# Side-chain swaps in a minibinder against a thioesterase family protein

The target was a thioesterase family protein from Gammaproteobacteria.

Target sequence: MSHLENFKKKYPVIIDLKVQWGDMDAFNHVNNIMYFRYFESARIAFFEQVGDMQMKPDKVAPILAETSCRYKLPLTYPDNIKVGARVIENQEFGFVMEYAVYSEKHSRVTSIGTGRIVMIDYTTHEKVKVPEKFLVKIAAMQNTDID

Starting binder: GYDTDTLEKRDPEHDIFGRVDDMRDRRTGERLLVFHFEFNVDGVRQVVEFEFLGARDEDAIVDVASMLSAYSPDFLRFLRRFLALVRERFGGRR

This is the structural model for those sequences.
């Protein structure tokens, strides 16, 4: 199975992005802060498919508590990339997401990231359990225990 | 096997950690440099790791410095000091 096929199998949500010239530093590598923005875009797309996780009318919303990135090969302009997002671990008050950047130029995943998400009640500022409706939808998106 | 040399530094006041592992495959001579940094940005813990296969010390140092150039003055001060130590220890100049 190709690197691309493996990537597409792992991630239920994938977005397509173009590396911009301005994403690079003075030595023509995409700056680390841009990878976290790429991950954010994939996370938002994931949440949109789950439904209303970013809206605050219930006063509960996901907050990023920790993020990581491991680089094997820096991105450079020009490149078309795919950024995948999935949940890899459920926690009492949130979950851990994994992200991967697939580079078309290099025909492989060039970096893997994570984000630890915590559900917060914005009126009390307390952690709350992930609403059941979101857990059911996430499981369905990832083909886990829905049939 | 691998021959491994490691350099670690911390800034406990700002909760910053840096490490580099310089690994060399005894059979092939191929070098793998792995930089690892942990620091906080606006209450969010960052864990960043760079792998450089077959790279020269200075090329890897320049890449790390440039890729992490957009962070706080406290982190950048730590990073500059850390990379200077990496250059001194692994660059063959003392």
């Amino acid at each position: 199975m190709s690197h691309l096929e493996n990537f597409k199998k792992k991630y239920p949500v994938i977005i397509d992005l173009k590396v911009q010239w301005g994403d690079m530093d003075a030595f023509n590598h995409v700056n680390n802060i841009m990878y976290f923005r790429y991950f954010e875009s994939a996370r938002i797309a994931f949440f949109e498919q789950v439904g209303d996780m970013q809206m605050k009318p219930d006063k509960v919303a996901p907050i990023l508590a920790e993020t990581s990135c491991r680089y094997k090969l820096p991105l450079t302009y020009p490149d078309n990339i795919k950024v995948g997002a999935r949940v890899i671990e459920n926690q009492e008050f949130g979950f851990v997401m994994e992200y991967a950047v697939y580079s078309e130029k290099h025909s492989r995943v060039t970096s893997i990231g994570t984000g630890r998400i915590v559900m917060i009640d914005y009126t009390t500022h307390e952690k709350v359990k992930v609403p059941e409706k979101f857990l059911v939808k996430i499981a369905a998106m990832q083909n886990t225990d829905i049939d | 096997g691998y021959d491994t040399d490691t350099l670690e530094k911390r800034d406990p006041e700002h909760d910053i950690f840096g490490r580099v592992d310089d690994m060399r495959d005894r059979r092939t001579g191929e070098r793998l440099l792995v930089f690892h940094f942990e620091f906080n940005v606006d209450g969010v813990r960052q864990v960043v790791e760079f792998e450089f296969l077959g790279a020269r010390d200075e090329d890897a140092i320049v890449d790390v410095a440039s890729m992490l150039s957009a962070y706080s003055p406290d982190f950048l001060r730590f990073l500059r000091r850390f990379l200077a130590l990496v250059r001194e220890r692994f660059g063959g100049r003392r």

All structures and binding changes described here were predicted by computation, and none was measured in the lab.

## Design 1: R45L, V47N and L68S

Swapping R45L, V47N and L68S into the starting binder reduced predicted binding. Positions 45 and 47, on the binder's fourth strand, kept their backbone hydrogen bonds to a target strand, and N47 added a bond to target E66. In the binder's first helix, position 68 traded packing against target N32 for a hydrogen bond. The new polar contacts may not have repaid the loss of nonpolar surface, though no swap was tested alone.

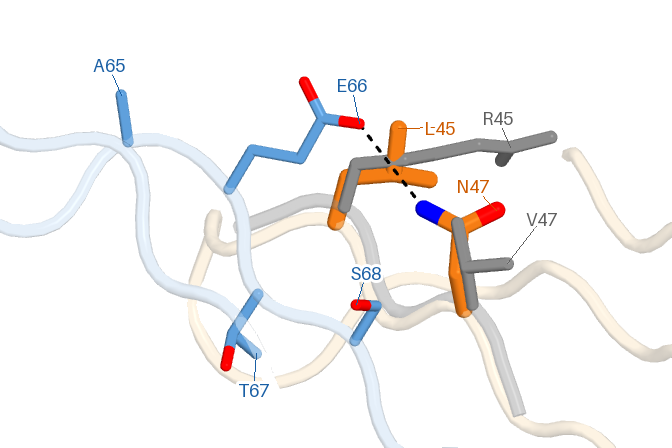
V47N and R45L, with old side chains in gray, new ones in orange, and target A65, E66, T67 and S68 in blue. Only one of the repeated predictions is pictured each time, with dashes for its possible hydrogen bonds; the text follows the consensus of the predictions, so the two can differ.

## Design 2: E51L

E51L left predicted binding unchanged, so the starting binder remained the running best. This strand residue shifted its packing from target K72 to R70 and kept its backbone bond to target Y71, which may matter more than the side chain.

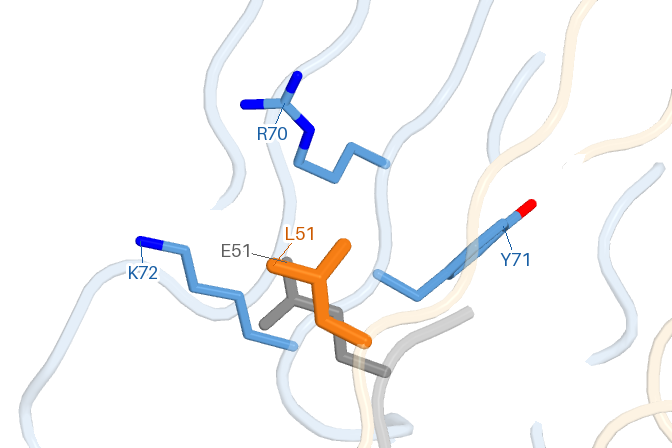
E51L beside target R70, Y71 and K72.

## Design 3: Y71Q

With the binder swap Y71Q, predicted affinity increased greatly, and this design became the running best. In the loop after the helix, tyrosine had both packed against and hydrogen-bonded to target N32. Glutamine kept only the bond, while binder Q46 gained packing against target F36 and T67. Removing the bulky ring may have let the surfaces settle together, despite the loss of a backbone bond between binder S66 and target N31.

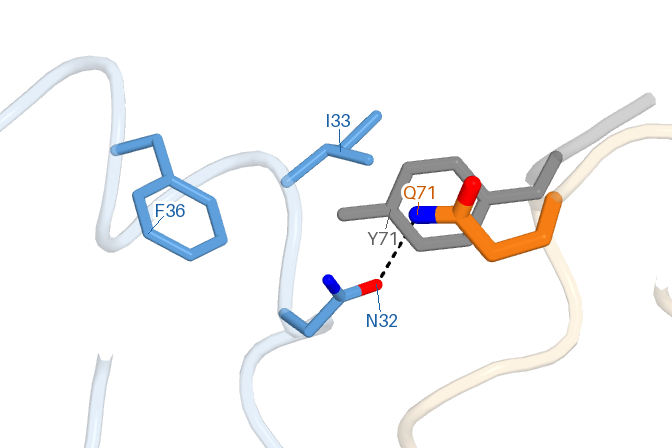
Binder Y71Q near target N32, I33 and F36.

## Design 4: S69H

S69H was disfavored by the calculation. Histidine preserved this loop position's hydrogen bond to target N31 and added packing against target D25, but binder M67 lost contact with target P74. The larger side chain may have nudged the neighboring helix.

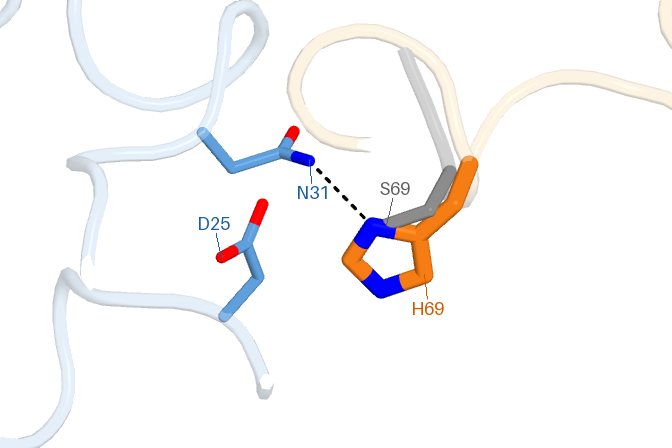
S69H with target D25 and N31.

## Design 5: S66A

S66A was predicted to be neutral and was not carried forward. Alanine still rested against target F27 but lacked the hydroxyl that had bonded to target D25, suggesting that this bond from the helix contributed little.

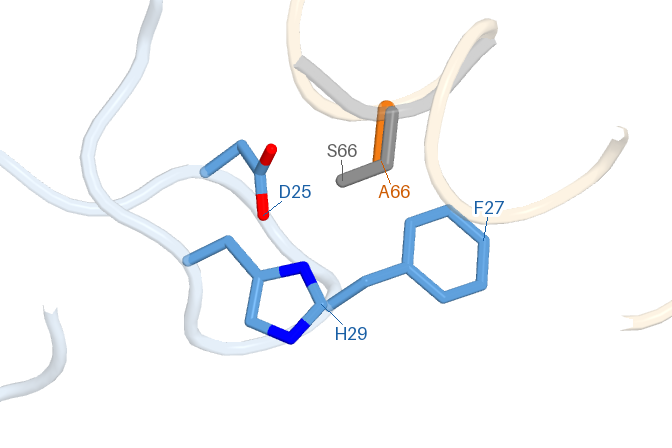
S66A among target D25, F27 and H29.

## Design 6: V47N, V48Y and L68N

Together, V47N, V48Y and L68N sharply reduced predicted binding. Binder N47 and N68 formed hydrogen bonds to target E66 and N32, respectively. At strand position 48, valine had packed against target F36 and Y71, whereas tyrosine lay against F36 and N32. Binder Q46 also lost its packing. Crowding by the ring is plausible, but the three effects could not be separated.

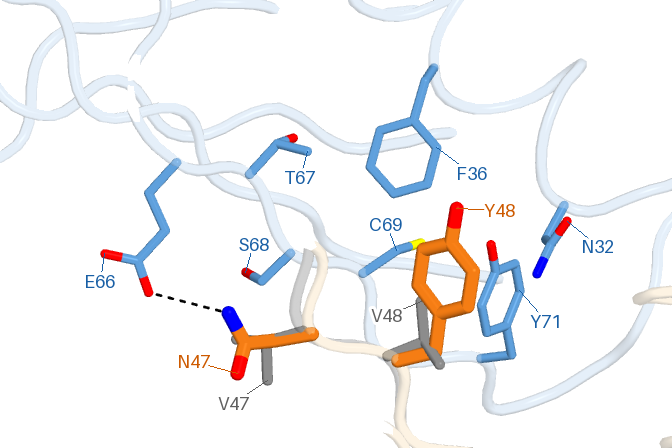
V47N and V48Y with target residues including N32, F36, E66 and Y71.

## Design 7: V48N

V48N was strongly favored by the calculation and joined the running best. Asparagine retained valine's packing against target F36 and Y71 while adding hydrogen bonds to target N32 and Y71. A compact polar group apparently suited this site because it could satisfy partners that valine could not.

Elsewhere, binder Q46 gained a bond to target N32, and binder S69 one to target D25. Binder R45 lost contacts with target A65 and E66, and binder E49 lost its salt bridge to target R70.

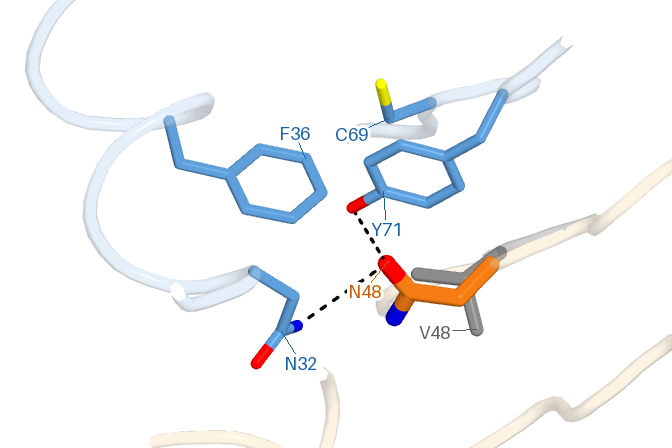
V48N among target N32, F36, C69 and Y71.

## Design 8: N48Q

Predicted affinity decreased with N48Q. Glutamine bonded to the same target residues as asparagine and added packing against target N32, but the bonds just gained by binder Q46 and S69 disappeared. Its extra methylene may have disturbed the local fit, even though the binder's helix picked up contacts.

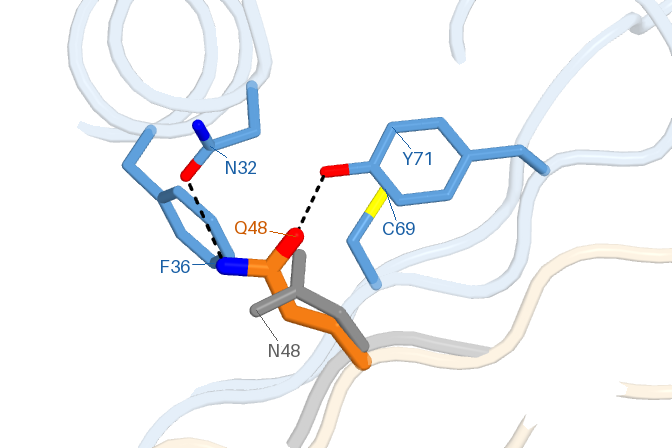
N48Q beside target N32, F36, C69 and Y71.

## Design 9: M67N

The M67N design was expected to be a weaker binder. Methionine had reached from the helix to target H29, Y35, Y71 and P74. Asparagine kept the backbone bond to target N32 but packed only against N32 and Y71. This cluster of rings probably needs a long, nonpolar side chain to fill it.

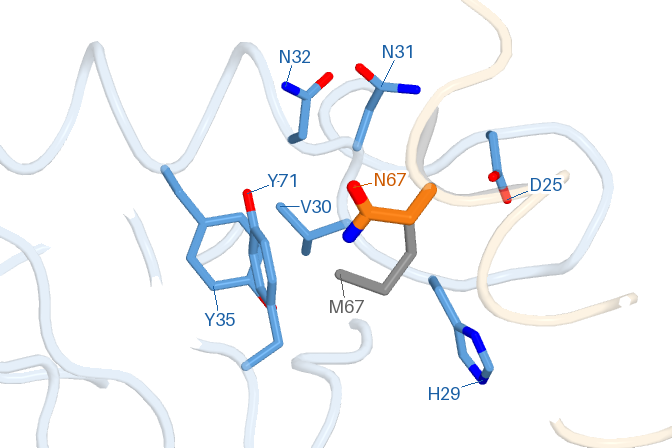
M67N with target residues including H29, N32, Y35 and Y71.

## Design 10: S66D, L68G and A70G

The combination of S66D, L68G and A70G was predicted to be highly deleterious. Binder D66 left serine's partners, target D25 and F27, for target N28 and H29. Binder G68 barely reached target N32, where leucine had packed, and loop position 70 still only grazed the target. Repulsion from target D25, lost packing and glycine's flexibility could each have contributed.

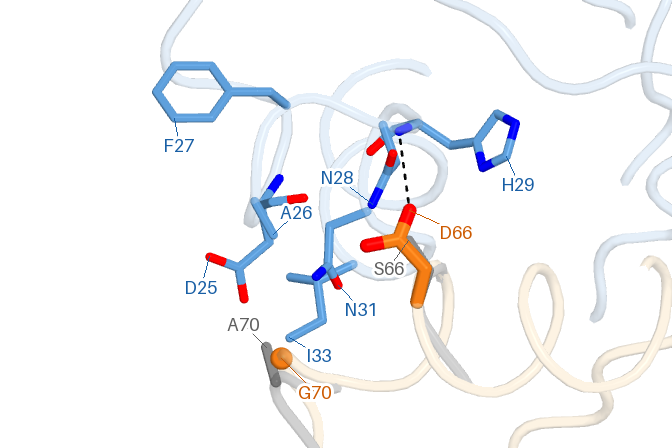
S66D and A70G near target D25, F27, N28, H29, N31 and I33.

## Design 11: N48H

N48H greatly reduced predicted binding. Histidine kept asparagine's packing and its bond to target Y71, but pressed against target N32 without hydrogen-bonding to it. Binder Q46 and Q71 also lost their bonds to that residue, suggesting that the ring disrupted the polar network around it.

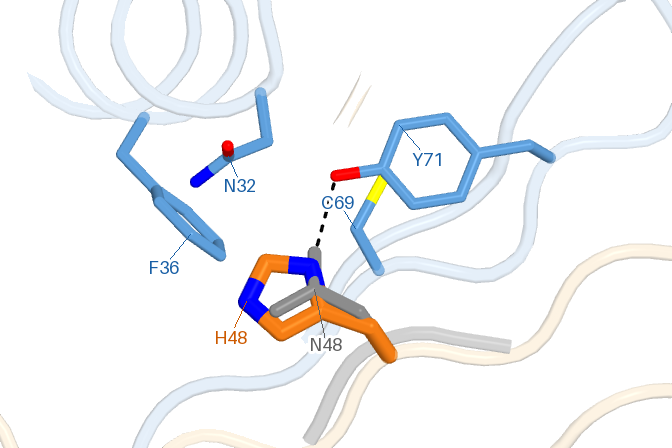
N48H with target N32, F36, C69 and Y71.

## Design 12: R45H

Predicted binding was unchanged by R45H, and the running best kept arginine. Both residues made only a backbone hydrogen bond to target T67, which probably explains the indifference to the side chain.

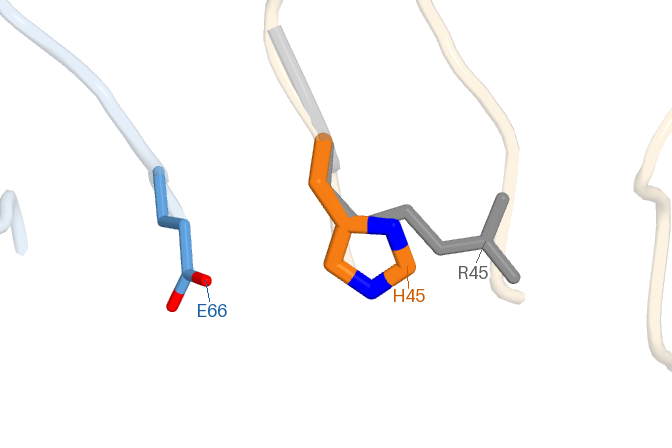
R45H next to target E66.

## Design 13: N48D

N48D was neither favored nor disfavored by the calculation, so asparagine stayed. Aspartate, nearly identical in size, reproduced the bonds to target N32 and Y71 and the packing against target F36 and Y71. Shape therefore seemed to matter more than charge. Binder Q46 lost its bond to target N32 here too, so that loss alone is unlikely to explain the N48Q and N48H results.

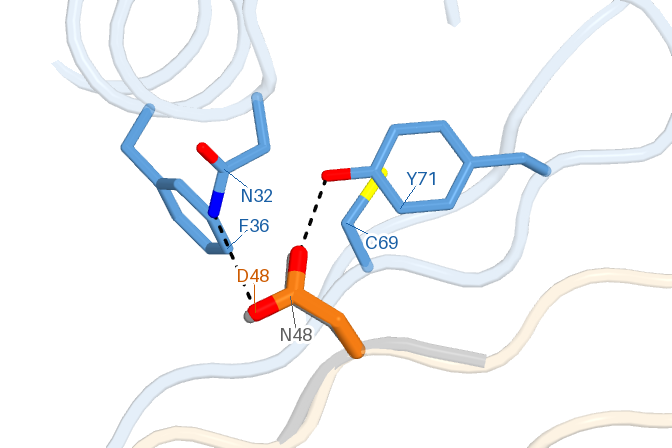
N48D among target N32, F36, C69 and Y71.

## Design 14: V44R, E49L and Q71L

With V44R, E49L and Q71L, predicted affinity decreased. On the strand, R44 gained a bond to the backbone of target L64 but lost packing against target E66, while L49 kept glutamate's contacts. Binder L71 packed against target I33 instead of bonding to target N32, and binder N48 lost its bond to N32 as well. Leaving that amide with fewer partners is a plausible cause, although no single swap could be blamed.

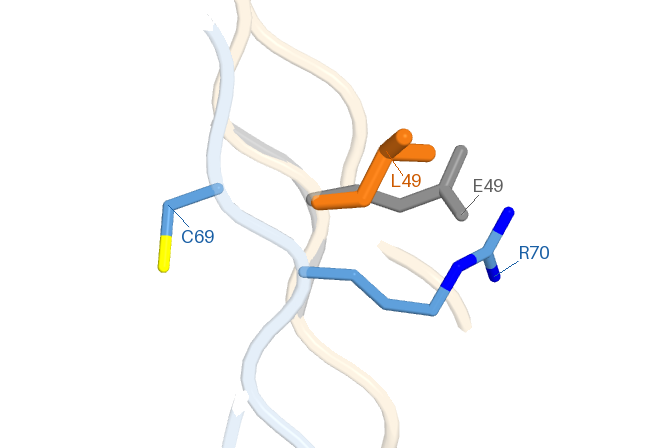
E49L beside target C69 and R70.

## Design 15: D57L, D63T and A70K

D57L, D63T and A70K improved predicted binding, and all three entered the running best. In the helix, position 57 made no consistent target contact before or after, and T63 packed against target H29 as aspartate had. Binder K70 packed against target N31 and I33, which alanine had only brushed.

Binder V62 also gained contact with target F27, and target D25 exchanged a bond with binder S69 for a backbone bond with binder M67. Lysine's longer reach may have helped, but its contribution was not isolated.

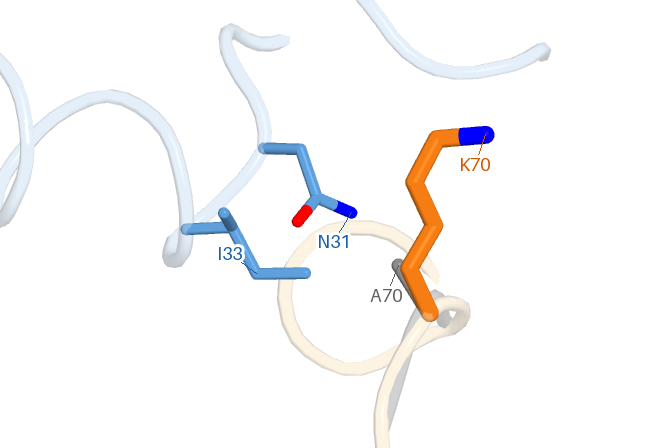
A70K with target N31 and I33.

## Design 16: Q71E

Q71E was predicted to be neutral and was not kept. Glutamate maintained glutamine's hydrogen bond to target N32, suggesting that a slender polar side chain served here with or without a charge.

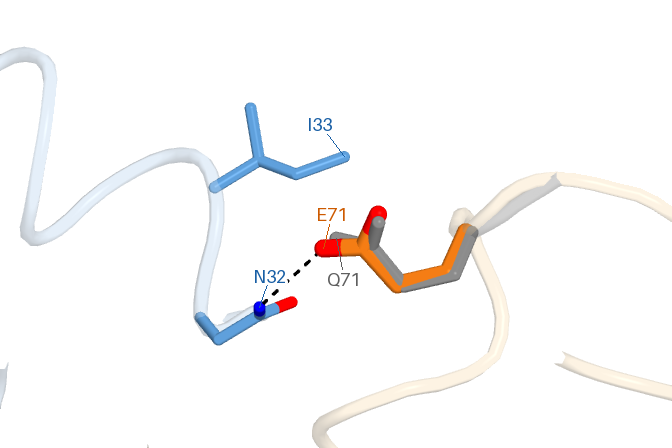
Q71E near target N32 and I33.

## Design 17: N48H, E49K and E51Y

The design carrying N48H, E49K and E51Y was expected to be a much weaker binder. It shifted on the target, leaving H48 without a stable contact. Binder positions 49 and 51 lost their backbone bonds to the target strand, and Y51 packed against target R70 without glutamate's salt bridge. N48H alone had already been strongly disfavored, and placing lysine near the positive R70 may have added repulsion.

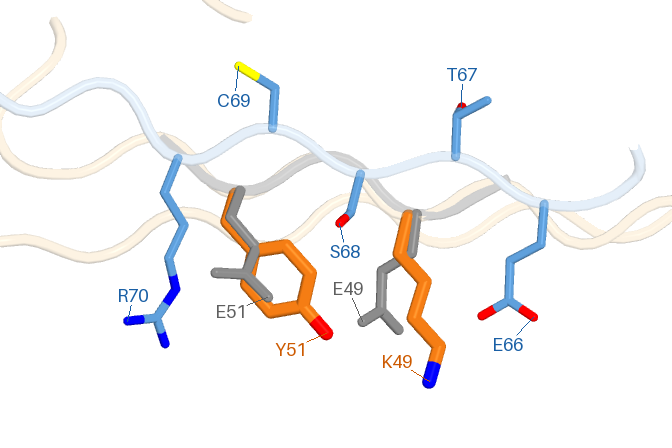
E51Y and E49K along target E66 through R70, with the old binder overlaid on the new pose.

## The final design

Design 15 was the best overall and was expected to bind far more strongly than the starting binder. It carried V48N, D57L, D63T, A70K and Y71Q.

Final binder: GYDTDTLEKRDPEHDIFGRVDDMRDRRTGERLLVFHFEFNVDGVRQVNEFEFLGARLEDAIVTVASMLSKQSPDFLRFLRRFLALVRERFGGRR

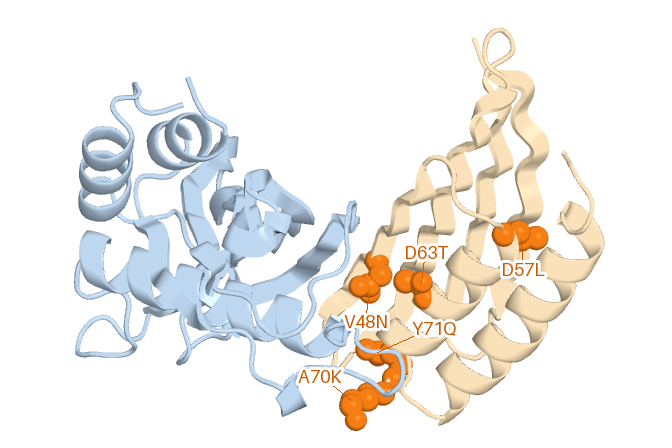
The whole final complex, with the target in pale blue, the binder in pale orange and side chains that differ from the start as orange spheres.

## What this target wants from a binder

The predictions favored a binder strand paired with target T67, C69 and Y71 through the backbones of binder positions 45, 47, 49 and 51. Single swaps at 45 and 51 preserved that pairing and were tolerated.

Side chains mattered most clearly around target N32. Binder position 48 did best with a short hydrogen-bonding residue, asparagine or aspartate, and binder position 71 with glutamine or glutamate. At binder position 67, methionine's long nonpolar chain was favored over asparagine. Lysine at 70 belonged to a favored combination, while V47 and L68 were replaced only in disfavored ones, so the evidence for those three is less direct.

The calculations argued against valine, glutamine or a ring at binder position 48, tyrosine at 71, histidine at 69 and a short polar residue at 67. Added hydrogen bonds appeared to help only when the side chain also fitted its site.